The target is a histidine kinase domain-containing protein from the Terrabacteria group, possibly a single domain of it.

Target sequence: MEPTLFRIIQEAMNNARKHARAKNVEVAVAFQPHAVSAIVRDDGVGFDVAAAEGRLDSGRHLGMISMRERAELEKGRLEIRSQIGKGTEVRVSFEH

Starting nanobody, numbered sequentially along its chain: EVQLVESGGGLVQAGGSLRLSCVASGITLSKLLNAWYRQPPGNERDWVATIINGYGLYADSVKGRFTVSRDNAKNTLYLQMNSLEPEDTATYYCWDWKNDIWGQGTLVTVSS

Folding the sequences together gives this model.
Amino acid sequence: MEPTLFRIIQEAMNNARKHARAKNVEVAVAFQPHAVSAIVRDDGVGFDVAAAEGRLDSGRHLGMISMRERAELEKGRLEIRSQIGKGTEVRVSFEH
Amino acid sequence: EVQLVESGGGLVQAGGSLRLSCVASGITLSKLLNAWYRQPPGNERDWVATIINGYGLYADSVKGRFTVSRDNAKNTLYLQMNSLEPEDTATYYCWDWKNDIWGQGTLVTVSS
């Protein structure tokens, strides 16, 4: 779980640096009795999530697939929220 | 200039302990994310531990034996390594996400 959580955080942070040209990136991790979760939020350019998921040659598409697959292997939940001009937020949680 | 310098490596017998230090200059370690990686002889660099907001995340092979911590006053990242095993033999590197820089490494050798 912790290795998977770190890899998802790392990918989200790399996307913020590589694709979003964000000035600020925020990262938080929360440990709860029944869950562990993380949020990576940036103030970059943002993107259209549906459009990016449809583009096979997009680095964002491959990064999103990787994060979703990592989360699914451990029955986690992954949410990506982004809008052009509004930055990006990646949330991941694992219940136990 | 931004620089990370590791120290504290050496030769130690199995079951022993070492504390590694990573001193930063040109950046403040209290930012986002710092990590330790290691490169065993003849192998690729592997993730060991990460500190985020004062919480540590650990590779399965070191969980319960290693502890990552940060001293903001000294601008230093630490890795406390207990119950060392020969398989922990590696060059250990600290890494800063924001500047994408690595230290030069410190060698840890664990003998049986």

All structures and outcomes here are computed, and none is measured by experiment.

The first design changes the binder's Y to N at position 55, in CDR2, and W to F at position 97, in CDR3. Y55 rests against the target's F31, while W97 lies against its M13, R17 and V25 and hydrogen bonds to N14 and, through the backbone, to R17. With these substitutions, the binder is predicted to hold the target less firmly, so the starting sequence remains the baseline. N55 still meets F31, but F97 loses V25 and the bond to N14. Its smaller ring lacks tryptophan's NH donor, a plausible cost, though either substitution could be responsible.

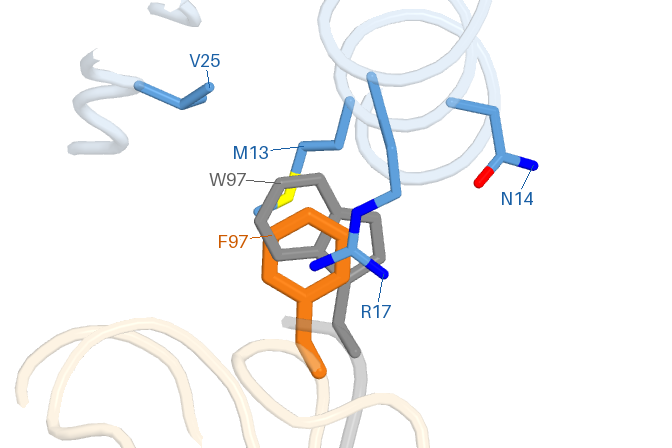
W to F at position 97 beside target M13, N14, R17 and V25, with the old side chain gray, the new one orange and the target's residues blue. Here and below, any dashes link polar atoms that lie close in one sampled model; the text counts only contacts that most of the models share.

The next design makes two CDR2 substitutions, I to V at position 52 and G to T at position 56. I52 sits among the target's hydrophobic I9, V27 and V29, and G56 only grazes its E2 and F31. After these substitutions, the binder is expected to show about the same affinity as the baseline, and neither is kept. V52 retains only V27, T56 stays peripheral, and the binder's Y55 loses F31. The thinner packing does not explain the unchanged result.

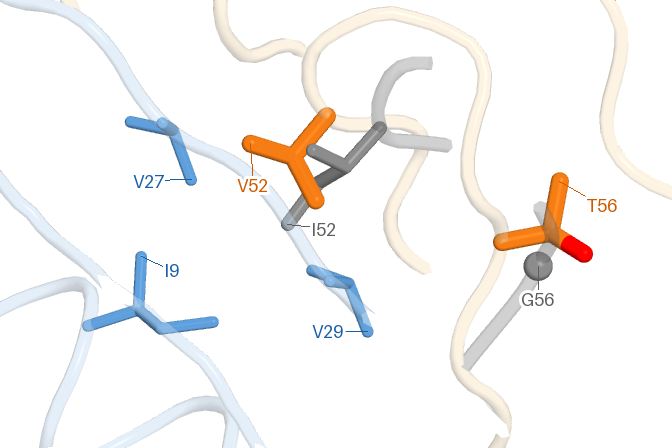
I to V at position 52 and G to T at position 56, with target I9, V27 and V29.

G to T at position 56 now comes with T to S at position 50, where the CDR2 threonine touches F6 on the target's helix. For this pair, the model expects binding to rise, and the design becomes the baseline. S50 still touches F6, and T56 remains at the margin. Elsewhere, the binder's W97 gains a hydrogen bond to the backbone of target M13, and its I52 loses V29. Removing a methyl group beside F6 may let the binder settle differently, but this design cannot apportion the credit.

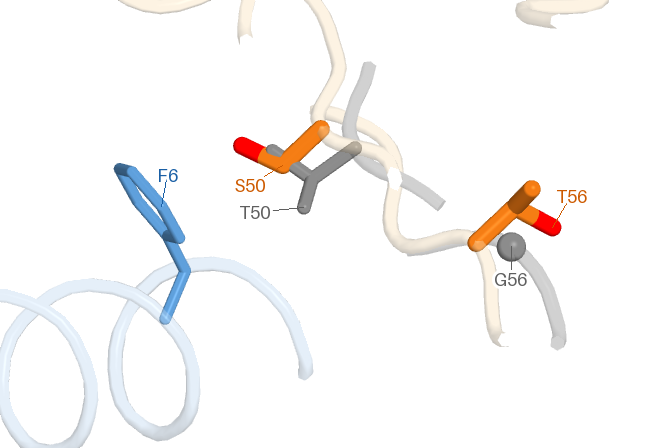
T to S at position 50 and G to T at position 56, with target F6.

On this baseline, I to V at position 52 is tried alone. The isoleucine currently contacts the target's I9 and V27. If the substitution goes ahead, the baseline is predicted to be outperformed, so V52 is carried forward. Valine keeps those contacts and reaches V29 as well, suggesting that the shorter side chain sits more comfortably between the target's helix and strand. The same substitution brought no gain alongside T50, so its value seems to depend on its neighbors.

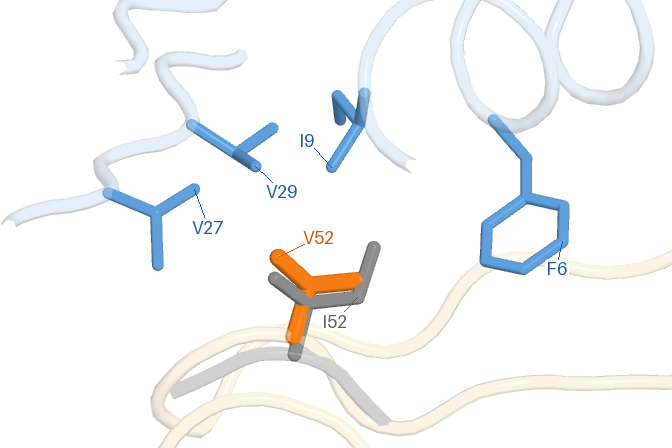
I to V at position 52, with target F6, I9, V27 and V29.

The following design takes L to I at position 57, in CDR2, and K to Q at position 98, in CDR3. L57 nestles against the target's E2, F6 and F31, whereas K98 only skims its R17. The pair impairs predicted binding and is dropped. I57 loses F31, and Q98 is as marginal as the lysine. Isoleucine branches closer to the backbone than leucine and may fit less well between the aromatic rings, although the substitutions are not separated here.

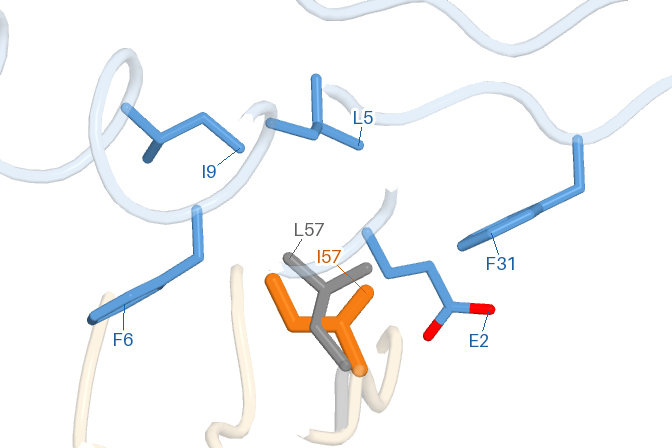
L to I at position 57, with target E2, L5, F6, I9 and F31.

Next come N to F at position 53 and L to M at position 57, both in CDR2. N53 lies against the target's V27 and hydrogen bonds to its backbone, and L57 contacts E2, F6 and F31. With both substitutions, the binder is predicted to grip far less firmly, and the baseline stands. No reliable bound structure emerges, so there are no new contacts to read. Phenylalanine cannot make a side-chain hydrogen bond to the strand, and methionine is more flexible than leucine; either could matter.

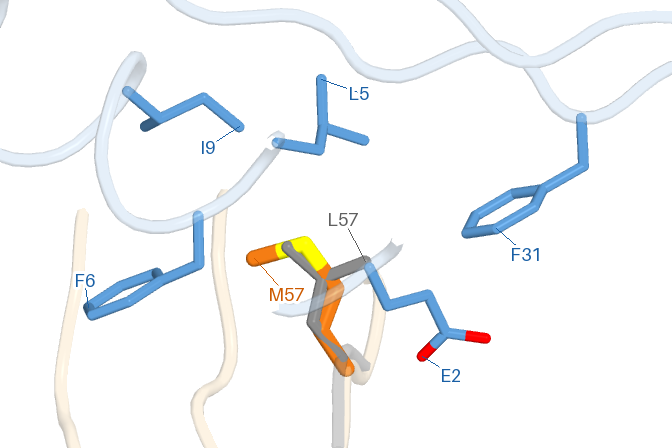
L to M at position 57, laid onto the earlier design's pose, with target E2, L5, F6, I9 and F31.

K to Q at position 98 is then made by itself, replacing the lysine that skims the target's R17. After this substitution, predicted affinity is roughly level with the baseline, and K98 stays. Glutamine also makes only glancing contact, so the charge here appears to matter little. This points to the isoleucine at position 57 as the likely cause of the loss when the two were combined.

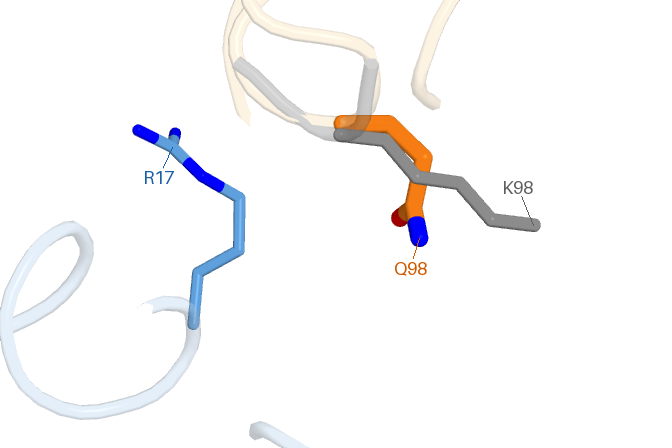
K to Q at position 98, with target R17.

Another single substitution is T to L at position 56, where threonine brushes the target's E2 and F31. The model expects binding to hold about steady, and T56 is retained. Leucine is just as peripheral, although the binder's V52 picks up a contact with target F6. Added hydrophobic bulk probably achieves little where there is so little target surface to cover.

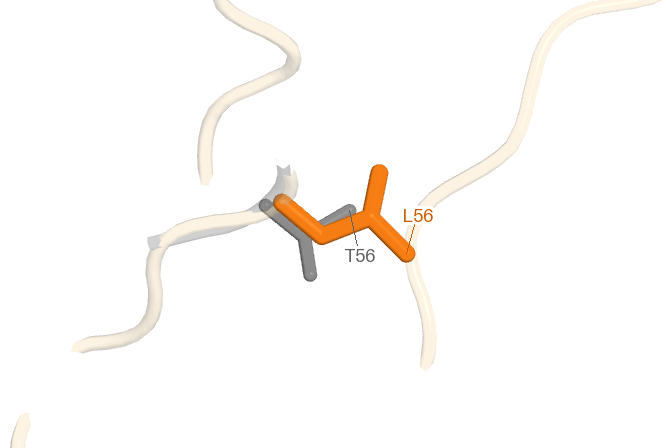
T to L at position 56, with no target residue close enough to be drawn.

The next design combines S to I at position 50 with K to S at position 98. S50 touches the target's F6, and K98 lies at the fringe of its R17. If these substitutions go ahead, the baseline is predicted to be by far the better binder, so both are discarded. The model cannot place this variant on the target with confidence. Since position 98 tolerates glutamine, suspicion falls on the bulkier residue beside F6, though this pair alone cannot settle it.

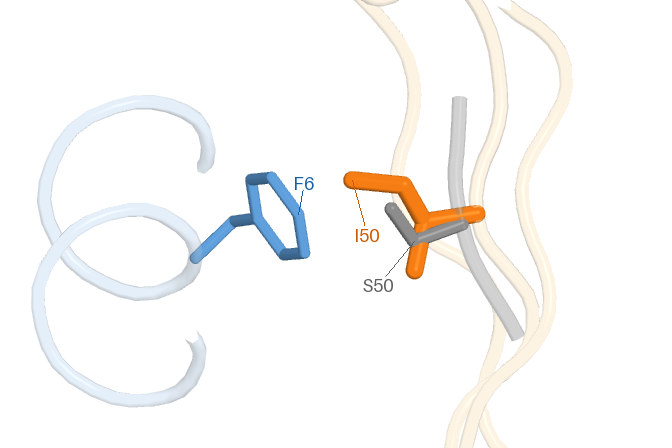
S to I at position 50, with target F6.

In CDR1, the substitution is L to A at position 32. The leucine spans M13 on the target's helix and V25 and V27 on its strand. This change weakens predicted binding, and L32 stays. Alanine only grazes M13 and V27 and no longer reaches V25. Its methyl group probably leaves unfilled a hydrophobic space that leucine occupies.

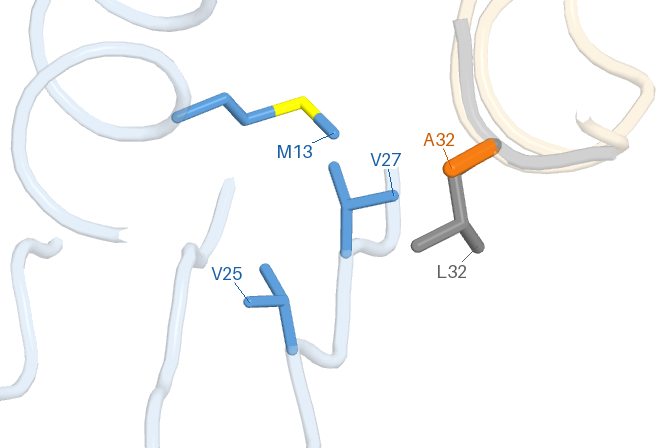
L to A at position 32, with target M13, V25 and V27.

Y to A at position 55 replaces a tyrosine that, in the current baseline, leans on the target's V29 and F31. With alanine here, the binder is predicted to hold the target more firmly, and this becomes the baseline. A55 keeps V29 and gives up F31, so the contacts do not explain the gain. One possibility is that the large ring hinders the seating of CDR2 more than its contact helps.

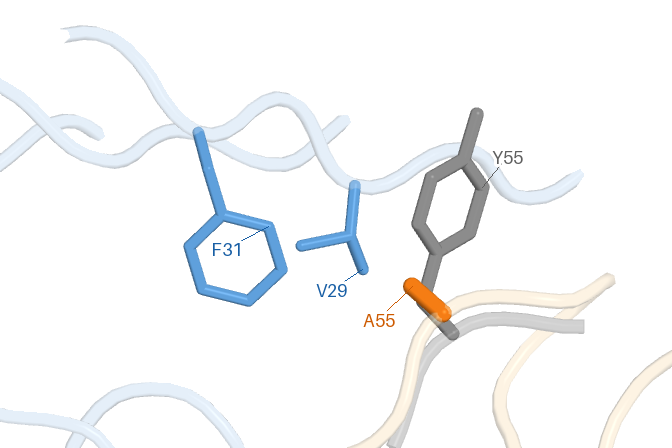
Y to A at position 55, with target V29 and F31.

The following design has V to L at position 52 and L to H at position 57. V52 fits among the target's I9, V27 and V29, and L57 against its E2, F6 and F31. After these substitutions, the binder is expected to show a large loss of affinity, and the baseline is unchanged. The bound structure is too uncertain to interpret. Leucine may crowd the space valine fills, and histidine brings a polar ring to a largely hydrophobic patch, but their effects cannot be separated.

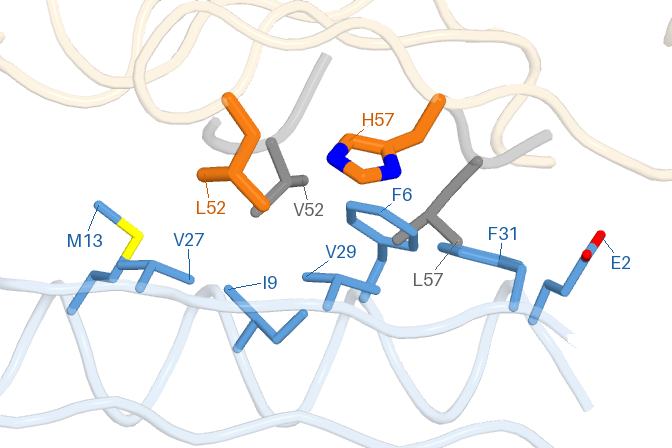
V to L at position 52 and L to H at position 57, with target E2, F6, I9, M13, V27, V29 and F31.

Two leucines change next, L to V at position 32 and L to I at position 57. The first covers the target's M13, V25 and V27, and the second its E2, F6 and F31. For this pair, the model expects binding to fall sharply, and neither is kept. V32 reaches only M13, and the binder's V52 loses I9. The shortfall at position 32 echoes the alanine result. I57 keeps leucine's partners this time, including F31, so any cost it carries is probably subtler than a missing contact.

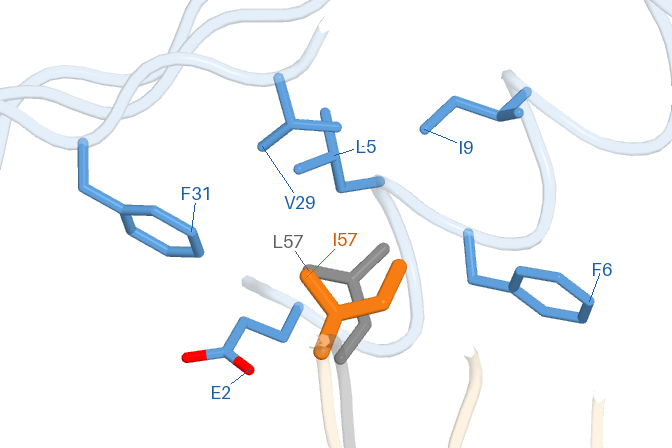
L to I at position 57, with target E2, L5, F6, I9, V29 and F31.

Then come L to M at position 33, in CDR1, and S to T at position 50. L33 lies against the target's F6 and M13, and S50 also meets F6. If both go ahead, the baseline is predicted to remain the better binder, so it is retained. T50 still touches F6, but M33 keeps only M13. The binder's V52 loses I9 and V29 and its D60 loses P3, although W97 gains a hydrogen bond to target N14. Such scattered changes suggest a small shift of the whole binder.

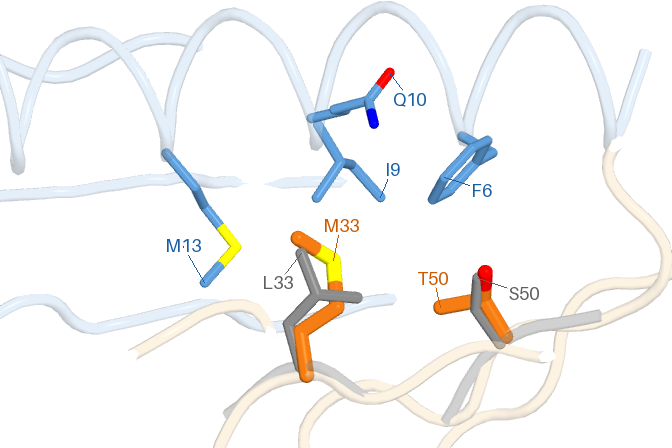
L to M at position 33 and S to T at position 50, with target F6, I9, Q10 and M13.

The next design pairs L to W at position 32 with W to L at position 97. Both original residues contact the target's M13 and V25; L32 also reaches V27, while W97 lies along R17 and makes hydrogen bonds involving the backbone at M13 and R17. The exchange severely impairs predicted binding and is dropped. No dependable complex is obtained. Tryptophan may be too large at position 32, and leucine lacks the broad ring and NH donor at position 97, so either could contribute.

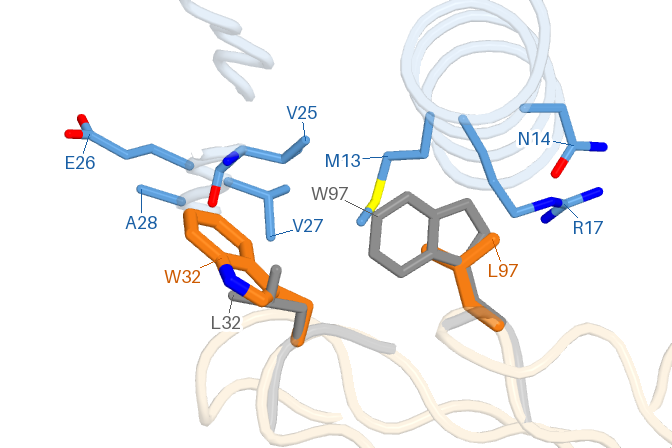
W to L at position 97 and L to W at position 32, laid onto the earlier design's pose, with target M13, N14, R17, V25, E26, V27 and A28.

V to I at position 52 is now combined with W to Y at position 97. V52 contacts the target's I9, V27 and V29, and W97 its M13, R17 and V25. With these substitutions, the binder is predicted to hold on less firmly, and the baseline stays. I52 has the same partners as valine, but the binder's N53 no longer rests against V27. Y97 preserves the hydrogen bonds yet misses V25, as phenylalanine did. The smaller ring may contribute, though isoleucine has already fared worse than valine at position 52.

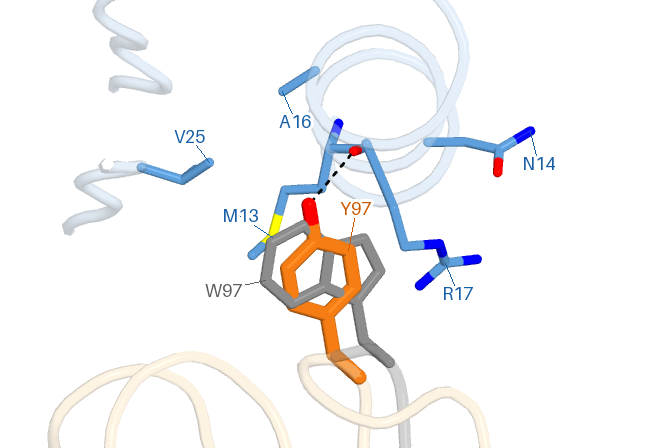
W to Y at position 97, with target M13, N14, A16, R17 and V25.

L to M at position 33 is then tried alone, replacing the leucine against the target's F6 and M13. Afterward, the binder is expected to show near parity in affinity with the baseline, and L33 is kept. Methionine retains these partners, while the binder's V52 trades I9 for F6 and its D60 loses P3. A similarly sized hydrophobic side chain seems to suffice, which implicates T50 in the earlier paired loss.

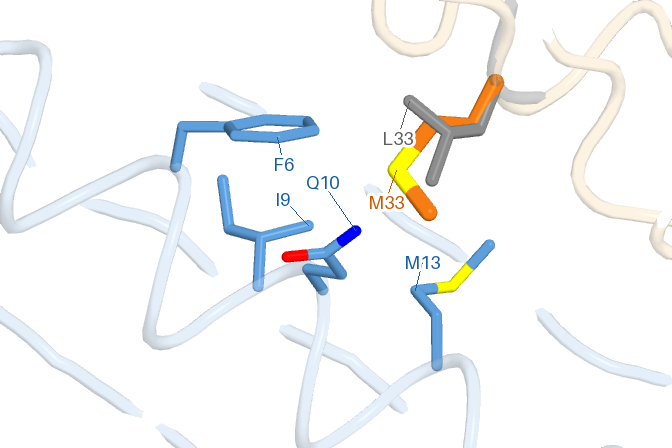
L to M at position 33, with target F6, I9, Q10 and M13.

In CDR3, D to T at position 100 replaces an aspartate that lies against the target's R17 and forms a salt bridge with it. For this substitution, the model expects binding to fall, so D100 remains. Threonine makes only slight contact with R17. Being uncharged, it cannot form the salt bridge, the likely reason for the loss.

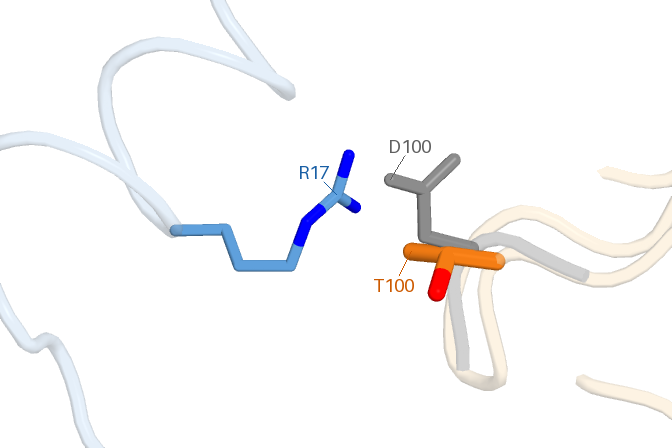
D to T at position 100, with target R17.

S to I at position 50 is also made alone, at the serine touching the target's F6. If it goes ahead, the baseline is predicted to be much the stronger binder, so S50 stays. The model finds no trustworthy binding arrangement. This substitution is therefore enough to account for the earlier loss alongside serine at position 98. The apparent preference for serine over threonine, and for both over isoleucine, suggests little room beside F6.

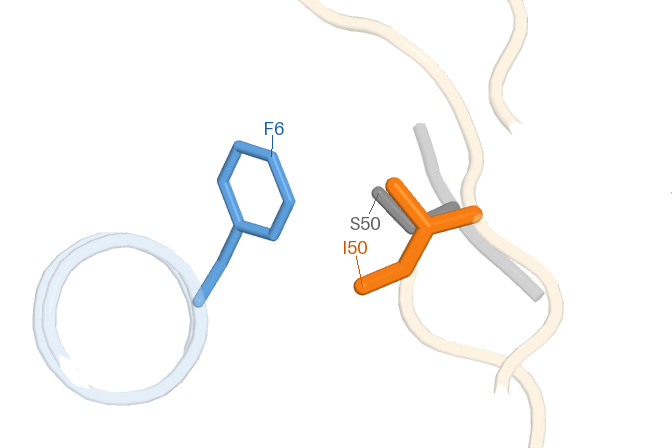
S to I at position 50, with target F6.

The best design overall carries T to S at position 50, I to V at position 52, Y to A at position 55 and G to T at position 56. It is predicted to bind far better than the starting nanobody, with a confidently modelled interface.

Final sequence: EVQLVESGGGLVQAGGSLRLSCVASGITLSKLLNAWYRQPPGNERDWVASIVNGATLYADSVKGRFTVSRDNAKNTLYLQMNSLEPEDTATYYCWDWKNDIWGQGTLVTVSS

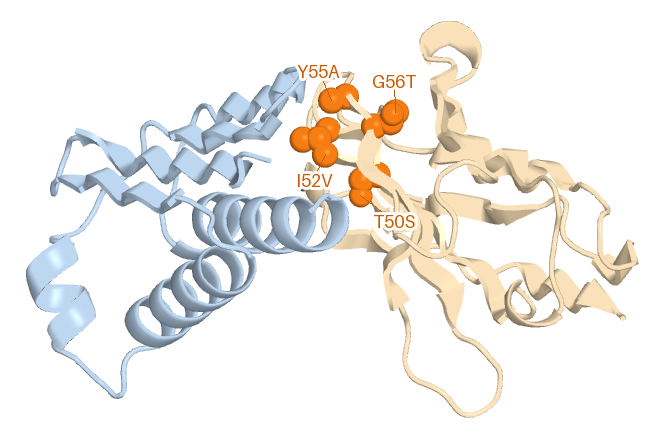
The whole final complex, with the target pale blue, the binder pale orange and the side chains that differ from the start as orange spheres.

Against this target, the predictions favor closely fitted hydrophobic side chains over the helix residues F6, I9 and M13 and the strand residues V25, V27, V29 and F31. On the binder, that means leucine at positions 32 and 57, leucine or methionine at 33, and tryptophan at 97. CDR2 does best with small residues elsewhere: serine at 50, valine at 52 and alanine at 55. Positions 56 and 98 are peripheral and tolerate some variation.

Polar contacts surround this core. The predictions favor an acidic binder residue at position 100, facing target R17. The binder's N53 bonds to the backbone of target V27, though it is never changed alone. Its Y37 hydrogen bonds to target Q10, Y58 and K63 engage E2, W47 covers E2, P3 and F6, and D60 touches P3; these persist or appear without being tested.

The predictions argue against bulk at position 50, a shortened side chain at 32 and loss of the charge at 100. Replacing L57 or W97 also looks unfavorable, although that evidence comes from paired substitutions.